This site on an RNA-binding protein from Flavobacteriales poses a problem of mixed chemistry. Its largely helical surface sets aliphatic side chains and tyrosines beside a glutamate and a lysine, so a binder must cover greasy patches while accommodating both charges. Our binder is a nanobody, numbered sequentially along its chain.

Target: MKKFRFKESHSVRSIIQKISHNKLLSPGLRKVFLNKVWSNVIGKNVSQYTEYIYIKDNTLFLKINSSVLKQELSYGKDKIIENFNKEVGSNEIKKIIFI

Starting nanobody: EVQLQASGGGFVQPGGSLRLSCAASGATGLVYAMGWFRQAPGKEREFVSAIRILVDETHYYADSVKGRFTISRDNSKNTVYLQMNSLRAEDTATYYCAWRTLNPSGGALTYWGQGTQVTVSS

Structure prediction before any mutation:
């Protein structure tokens, strides 16, 4: 059914949202989910330099293992925020901080 | 190792046009910027134009070439182009392409082409 398949696509996004907000998920599972979203947004070639990732108070915190890459990503913070929220399907983050 | 082949230079009258190409071969790694520099005899090398591609594709131009030059790339061919219109005598220089990549340790590497001569003269 066409509408059901379209709803299945939204169901996958809805499942992603539930995982990101579920307090019952272990910290490790939330980290895996965030790394997958990050990889989808920025690409595997870039995400491999990400040491860790977490969200707190609508802020995406990123530890990037390259000062060069950190500088280049900082030029595109607004676009990263837009694409991240689009991938998650909600306005999860408003800000990025590189630690 | 990345190797860059620049081509498309030549002799052209003022007001004419040329299109430079820079093709990359070999292992490119994570390419995050590519661009063009030029050097006239007796002068320091100067920035002409660049593309940053890591997050979004963004084009940059030196003030001296804005509105006359257009940088572009072919994603499928590892090639960057410089369309040069309304050429002037002061555009005479050797044009060098450059690619910036991220090495495995997270540091920057810059690769340079051999250069292609552009001469604008009556």
């Amino acid at each position: 059914m066409k509408k059901f398949r379209f709803k299945e696509s939204h169901s996958v996004r809805s499942i992603i949202q539930k995982i990101s907000h579920n307090k019952l998920l272990s910290p490790g599972l939330r980290k895996v989910f965030l790394n997958k979203v990050w990889s989808n947004v920025i690409g595997k070639n870039v995400s491999q330099y990400t040491e860790y990732i977490y969200i707190k108070d609508n802020t995406l915190f990123l530890k990037i293992n390259s000062s060069v890459l950190k500088q280049e990503l900082s030029y595109g913070k607004d676009k990263i925020i837009e694409n991240f929220n689009k991938e998650v399907g909600s306005n999860e983050i408003k800000k990025i901080i590189f630690i | 190792e990345v190797q860059l082949q620049a081509s498309g230079g030549g002799f052209v009258q003022p007001g004419g046009s040329l299109r430079l190409s820079c093709a990359a071969s070999g292992a490119t790694g994570l390419v995050y910027a590519m661009g063009w520099f030029r050097q006239a005899p007796g002068k320091e090398r100067e920035f002409v134009s660049a593309i940053r591609i890591l997050v979004d594709e963004t084009h940059y131009y030196a003030d001296s070439v804005k509105g006359r030059f257009t940088i572009s790339r072919d994603n499928s061919k590892n090639t960057v182009y410089l369309q040069m219109n309304s050429l002037r005598a002061e555009d005479t220089a050797t044009y060098y392409c450059a690619w910036r990549t991220l090495n495995p340790s997270g540091g920057a590497l810059t690769y340079w082409g051999q250069g292609t001569q552009v001469t604008v003269s009556s």

All structures and outcomes here are computed predictions and may differ from real binding. Each candidate changes the incumbent, the best design so far. Changes always refer to nanobody residues.

## Candidate 1

Problem: A33, in CDR1, has no steady target contact. Is predicted binding weaker or stronger with A33->R?

Solution: Stronger, and this becomes the incumbent. R33 forms a salt bridge with target E72, while nanobody R52 loses its own. Position 33 may be better placed to pair with that carboxylate.

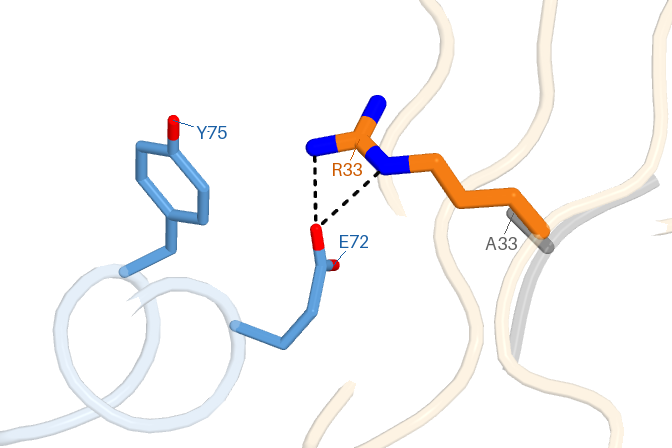
A33->R with target E72 and Y75; close-ups show old side chains gray, new ones orange and target residues blue. Here and below, any dashes link polar atoms that lie close in one sampled model; the text counts only contacts that most of the models share.

## Candidate 2

Problem: The backbone of G106, in CDR3, hydrogen-bonds to target S66. How should G106->I rank in predicted binding?

Solution: Below the incumbent. That bond disappears, as do the N103 bond to target Y49 and the L102 contact with target V68. The loop may need glycine's small size or backbone freedom.

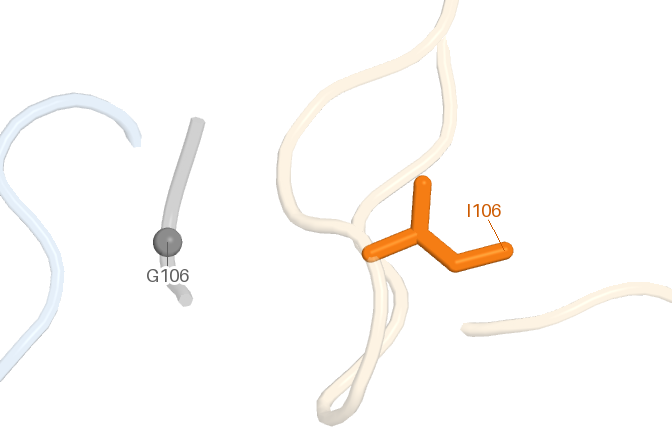
G106->I, with the old binder overlaid on the new pose.

## Candidate 3

Problem: Y32 touches target V68 and E72, R52 meets target Y75, L54 covers target V46, L69, E72 and L73, and S105 grazes target N65. Does Y32->F + R52->Y + L54->F + S105->G help, hurt or leave predicted binding unchanged?

Solution: It hurts greatly. The complex cannot be modelled reliably, so no new contacts can be read and no single change blamed.

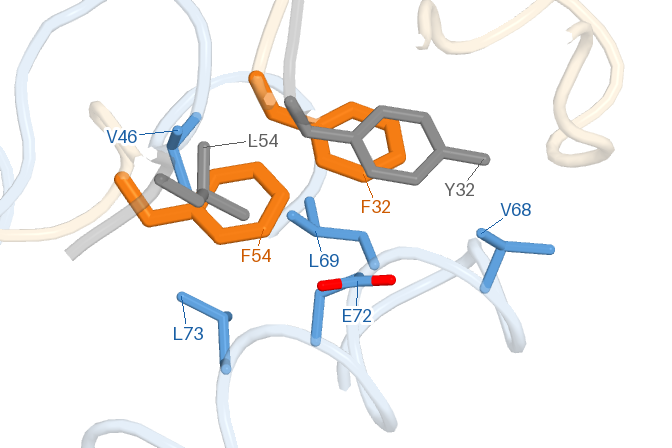
L54->F and Y32->F with target V46, V68, L69, E72 and L73.

## Candidate 4

Problem: Y32, R33 and L54 all meet target E72, among other contacts, and G106 bonds to target S66. Is the predicted effect of Y32->I + R33->W + L54->I + G106->F enhancing, neutral or detrimental?

Solution: Strongly detrimental, with no dependable binding geometry. Removing the salt-bridging arginine and adding bulk at 106 are both plausible causes.

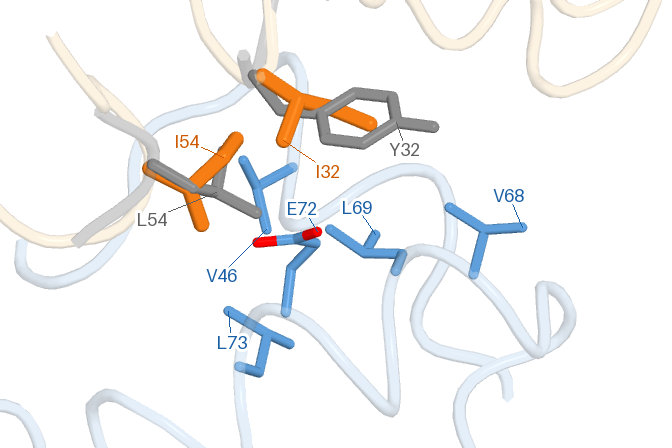
L54->I and Y32->I with target V46, V68, L69, E72 and L73.

## Candidate 5

Problem: R33 pairs with target E72, and V55 rests against target L73, G76, K79 and I80. P104 brushes target Y49, and A108 meets target V68. If we make R33->E + V55->Y + P104->V + A108->Y, do we lose predicted affinity?

Solution: Yes, it falls steeply, and the nanobody's placement becomes uncertain. E33 could repel target E72, and the tyrosines could crowd spaces suited to small residues.

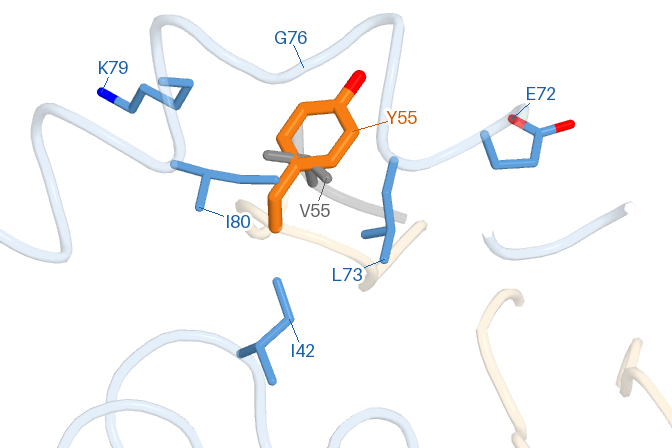
V55->Y with target I42, E72, L73, G76, K79 and I80.

## Candidate 6

Problem: R52, in CDR2, lies against target Y75. With R52->Y, is modelled binding tightened or loosened?

Solution: Much loosened, by the look of it, and no reliable arrangement emerges. Arginine's long, flexible, positive side chain may suit the space by target Y75 and E72 better than a rigid ring. This change alone could account for candidate 3.

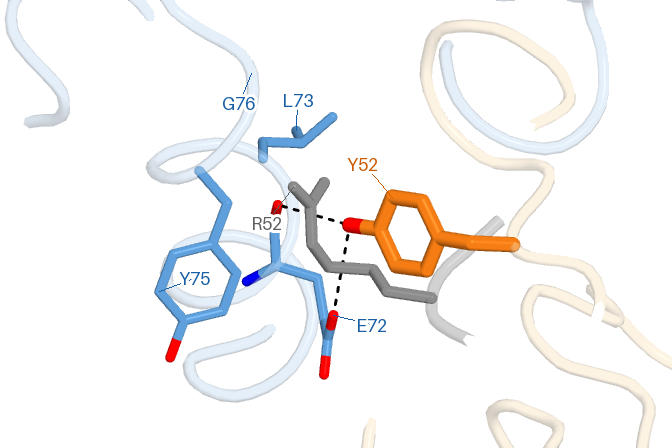
R52->Y with target E72, L73, Y75 and G76.

## Candidate 7

Problem: D56, in CDR2, makes no lasting target contact. Is predicted binding weaker or stronger with D56->V?

Solution: Stronger, so V56 joins R33 in the incumbent. It settles against target K79, probably using the lysine's hydrocarbon stem, and removes a charge that had no steady partner. L30 also gains target Y49, while L54 loses target L69 and L73.

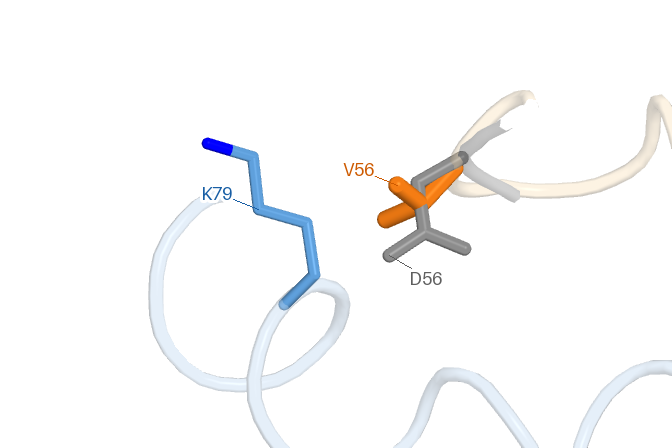
D56->V with target K79.

## Candidate 8

Problem: Y32 touches target V68 and E72, and R52 target Y75. L102 covers target Y49, V68 and L69, and the N103 backbone bonds to target Y49. Where should Y32->K + R52->L + L102->I + N103->S rank in predicted binding?

Solution: Far below the incumbent, with no trustworthy model of the interface. Losing R52 is again a suspect, though the changes cannot be separated.

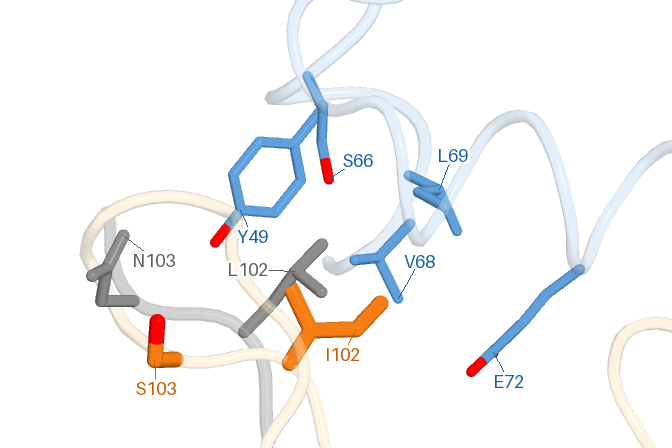
L102->I and N103->S with target Y49, S66, V68, L69 and E72.

## Candidate 9

Problem: I53 has no steady contact, V56 meets target K79, N103 bonds to target Y49, and P104 skims that tyrosine. Rate I53->L + V56->I + N103->D + P104->R for predicted binding: helpful, harmful or neutral?

Solution: Neutral, so the incumbent stays. Each new residue behaves like its predecessor. Isoleucine preserves the nonpolar contact at 56, and the others seem to ask little of their side chains.

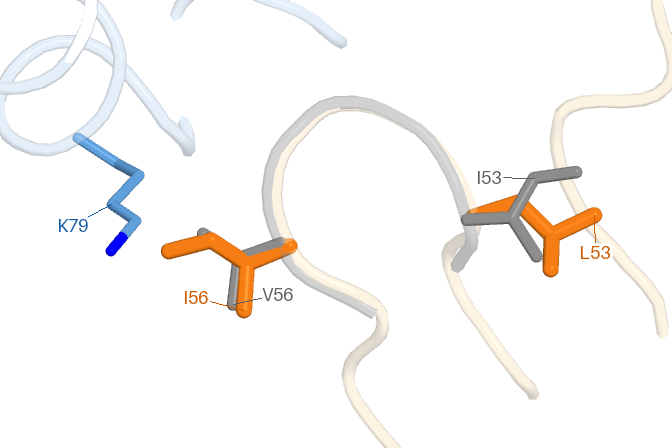
V56->I and I53->L with target K79.

## Candidate 10

Problem: N103, in CDR3, holds target Y49 through a backbone hydrogen bond. Classify the effect of N103->D alone on predicted affinity.

Solution: Neutral, and it is not adopted. D103 keeps the bond, which makes sense because both residues offer the same backbone.

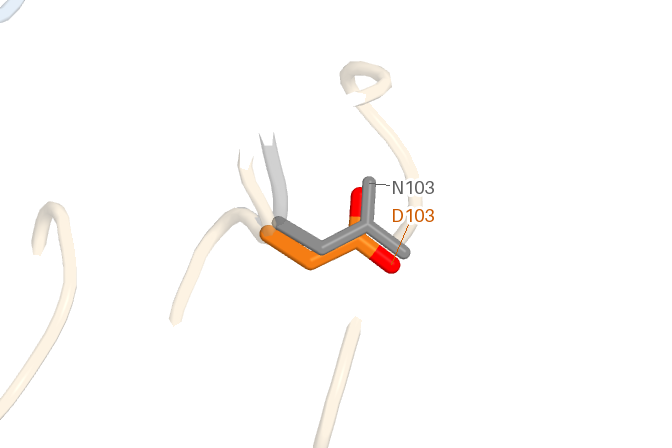
N103->D, with no target residue near enough to draw.

## Candidate 11

Problem: L30, in CDR1, covers target N45, V46 and Y49. If we make L30->G, do we lose predicted affinity?

Solution: Yes, a great deal. G30 only grazes target N45, and V55 loses target G76. R52 and L54 gain interactions with target E72, but these apparently cannot replace leucine's nonpolar cover.

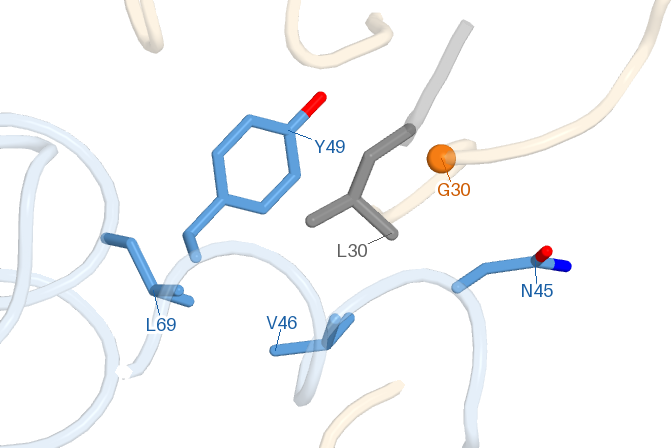
L30->G with target N45, V46, Y49 and L69.

## Candidate 12

Problem: L102, in CDR3, sits against target Y49, V68 and L69. Does L102->I tighten or loosen modelled binding?

Solution: Seemingly neither, and the incumbent stands. I102 keeps all three partners and adds a backbone hydrogen bond to target Y49, while L30 reaches target L69. Either isomer appears to fill this patch; extra contacts need not bring a gain.

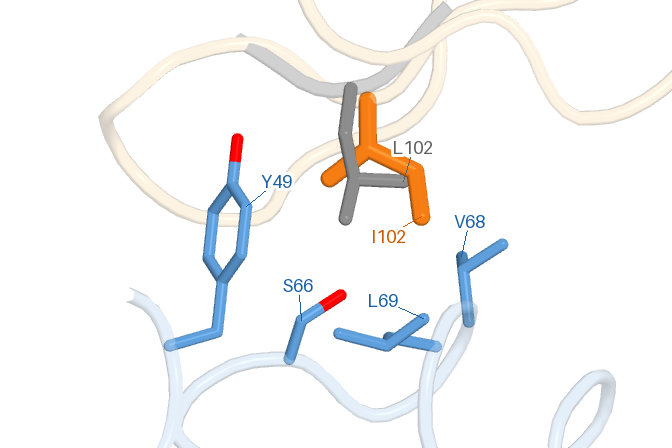
L102->I with target Y49, S66, V68 and L69.

## Candidate 13

Problem: I53 and T101 lack steady contacts, L102 covers target Y49, V68 and L69, and N103 bonds to target Y49. Is predicted binding weaker or stronger with I53->L + T101->V + L102->I + N103->D?

Solution: Stronger, and all four enter the incumbent. I102 keeps its position's contacts, and both I102 and D103 make backbone bonds to target Y49. Yet each was neutral alone, and neither L53 nor V101 engages the target. The contacts do not explain the gain, which belongs to the combination.

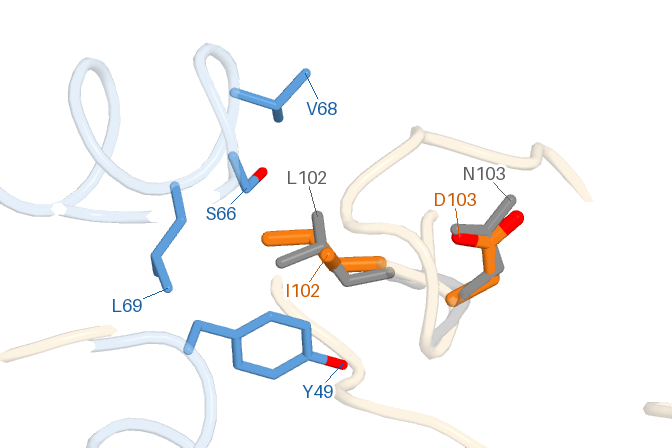
L102->I and N103->D with target Y49, S66, V68 and L69.

## Candidate 14

Problem: L30 covers target N45, V46 and Y49, R33 pairs with target E72, and D103 and G106 bond to target Y49 and S66, respectively. How should L30->F + R33->Y + D103->A + G106->R rank in predicted binding?

Solution: Far below the incumbent. F30 keeps leucine's partners and R106 reaches target Y49 and N65, but the salt bridge and the backbone bonds from 102, 103 and 106 vanish. Those polar losses probably outweigh the added packing.

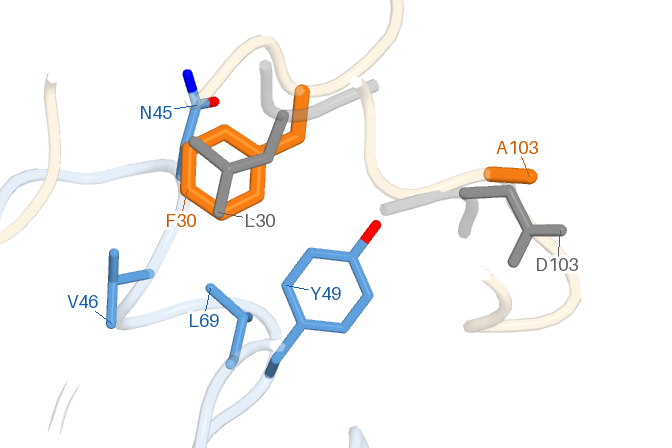
L30->F and D103->A with target N45, V46, Y49 and L69.

## Candidate 15

Problem: L30 meets target N45, V46 and Y49, Y32 target V68 and E72, R33 target E72, and D103 target Y49. Does L30->I + Y32->L + R33->F + D103->Y help, hurt or leave predicted binding as it is?

Solution: It hurts badly, leaving the docking unresolved. Phenylalanine cannot supply the salt bridge at 33, though the other changes may share responsibility.

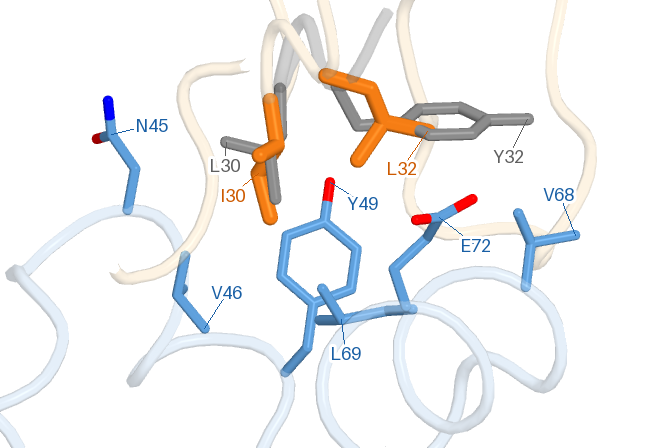
L30->I and Y32->L with target N45, V46, Y49, V68, L69 and E72.

## Candidate 16

Problem: L30 still spans target N45, V46 and Y49. Is L30->D predicted to be enhancing, neutral or detrimental?

Solution: Strongly detrimental. D30 retains only target N45, and I102 loses its bond to target Y49, although G29 gains a backbone bond to target N45. Like glycine, a short charged residue seems unable to cover this nonpolar patch.

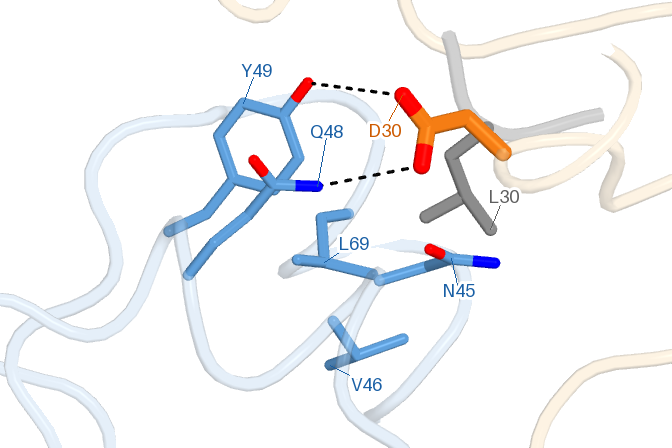
L30->D with target N45, V46, Q48, Y49 and L69.

## Candidate 17

Problem: L30 covers target N45, V46 and Y49, while L54 now only brushes target V46, L69 and E72. D103 and G106 bond to target Y49 and S66, respectively. Does L30->P + L54->V + D103->T + G106->P cost predicted affinity?

Solution: Yes, it drops sharply. V54 engages target L69, E72 and L73, but P30 makes only glancing contact, and the backbone bonds from 102, 103 and 106 are gone. The prolines may distort their loops, though neither is tested alone.

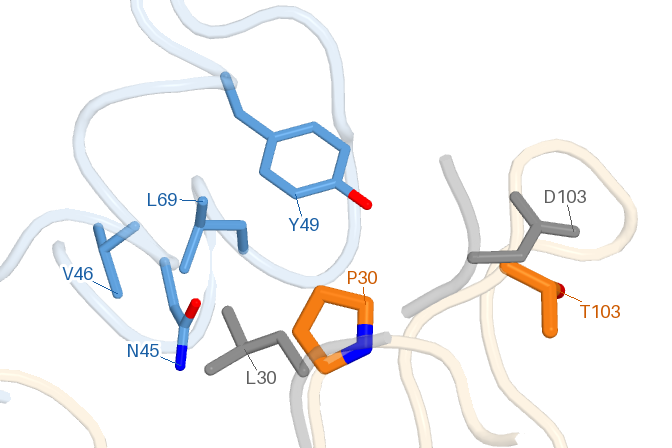
L30->P and D103->T with target N45, V46, Y49 and L69.

## Candidate 18

Problem: R52 now rests against target E72 and Y75. With R52->T, is modelled binding tightened or loosened?

Solution: Considerably loosened, it appears. T52 has no steady contact, and new L54 contacts with target L69 and E72 do not compensate. Since tyrosine also fares poorly, this position probably needs arginine's reach, its charge or both.

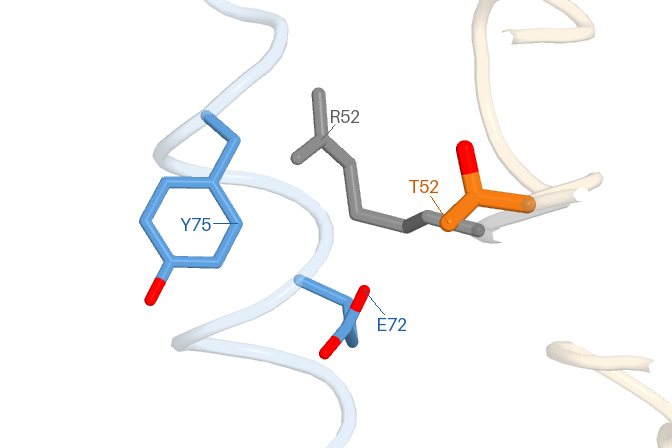
R52->T with target E72 and Y75.

## Candidate 19

Problem: The D103 backbone bonds to target Y49. Is predicted binding weaker or stronger with D103->R?

Solution: Neither, so the incumbent remains. The bond survives the charge reversal, suggesting that side-chain charge matters little here.

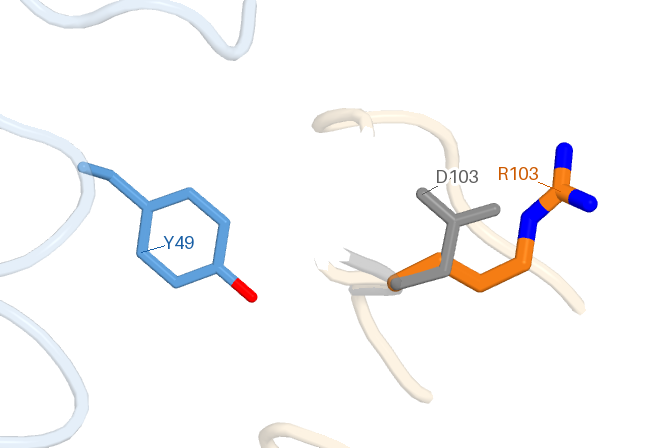
D103->R with target Y49.

## What this target wants

The best design is candidate 13, carrying A33->R + I53->L + D56->V + T101->V + L102->I + N103->D. Its predicted binding is far better than the starting nanobody's, with moderate confidence in the modelled interface.

Final nanobody: EVQLQASGGGFVQPGGSLRLSCAASGATGLVYRMGWFRQAPGKEREFVSAIRLLVVETHYYADSVKGRFTISRDNSKNTVYLQMNSLRAEDTATYYCAWRVIDPSGGALTYWGQGTQVTVSS

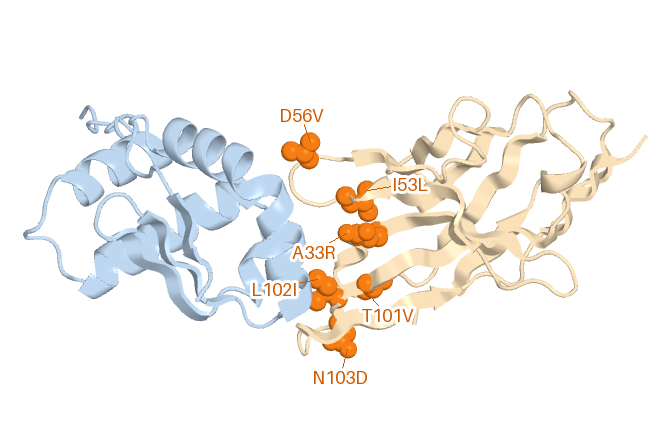
The final complex, with the target pale blue, the binder pale orange and changed side chains as orange spheres.

The predictions favor arginines at nanobody positions 33 and 52, one forming a salt bridge with target E72 and the other lying against E72 and Y75. They also favor nonpolar cover: leucine at 30 over target V46 and Y49, leucine or isoleucine at 102 over target Y49, V68 and L69, and valine, or perhaps isoleucine, at 56 beside target K79. Y32 and A108 meet target V68, and V55 meets target G76, K79 and I80, but none is varied alone, so their requirements are less certain.

In CDR3, the models favor preserving backbone bonds to target Y49 and S66, with glycine at 106 and asparagine, aspartate or arginine at 103. They argue against a tiny or acidic residue at 30, bulk at 106, and giving up either arginine.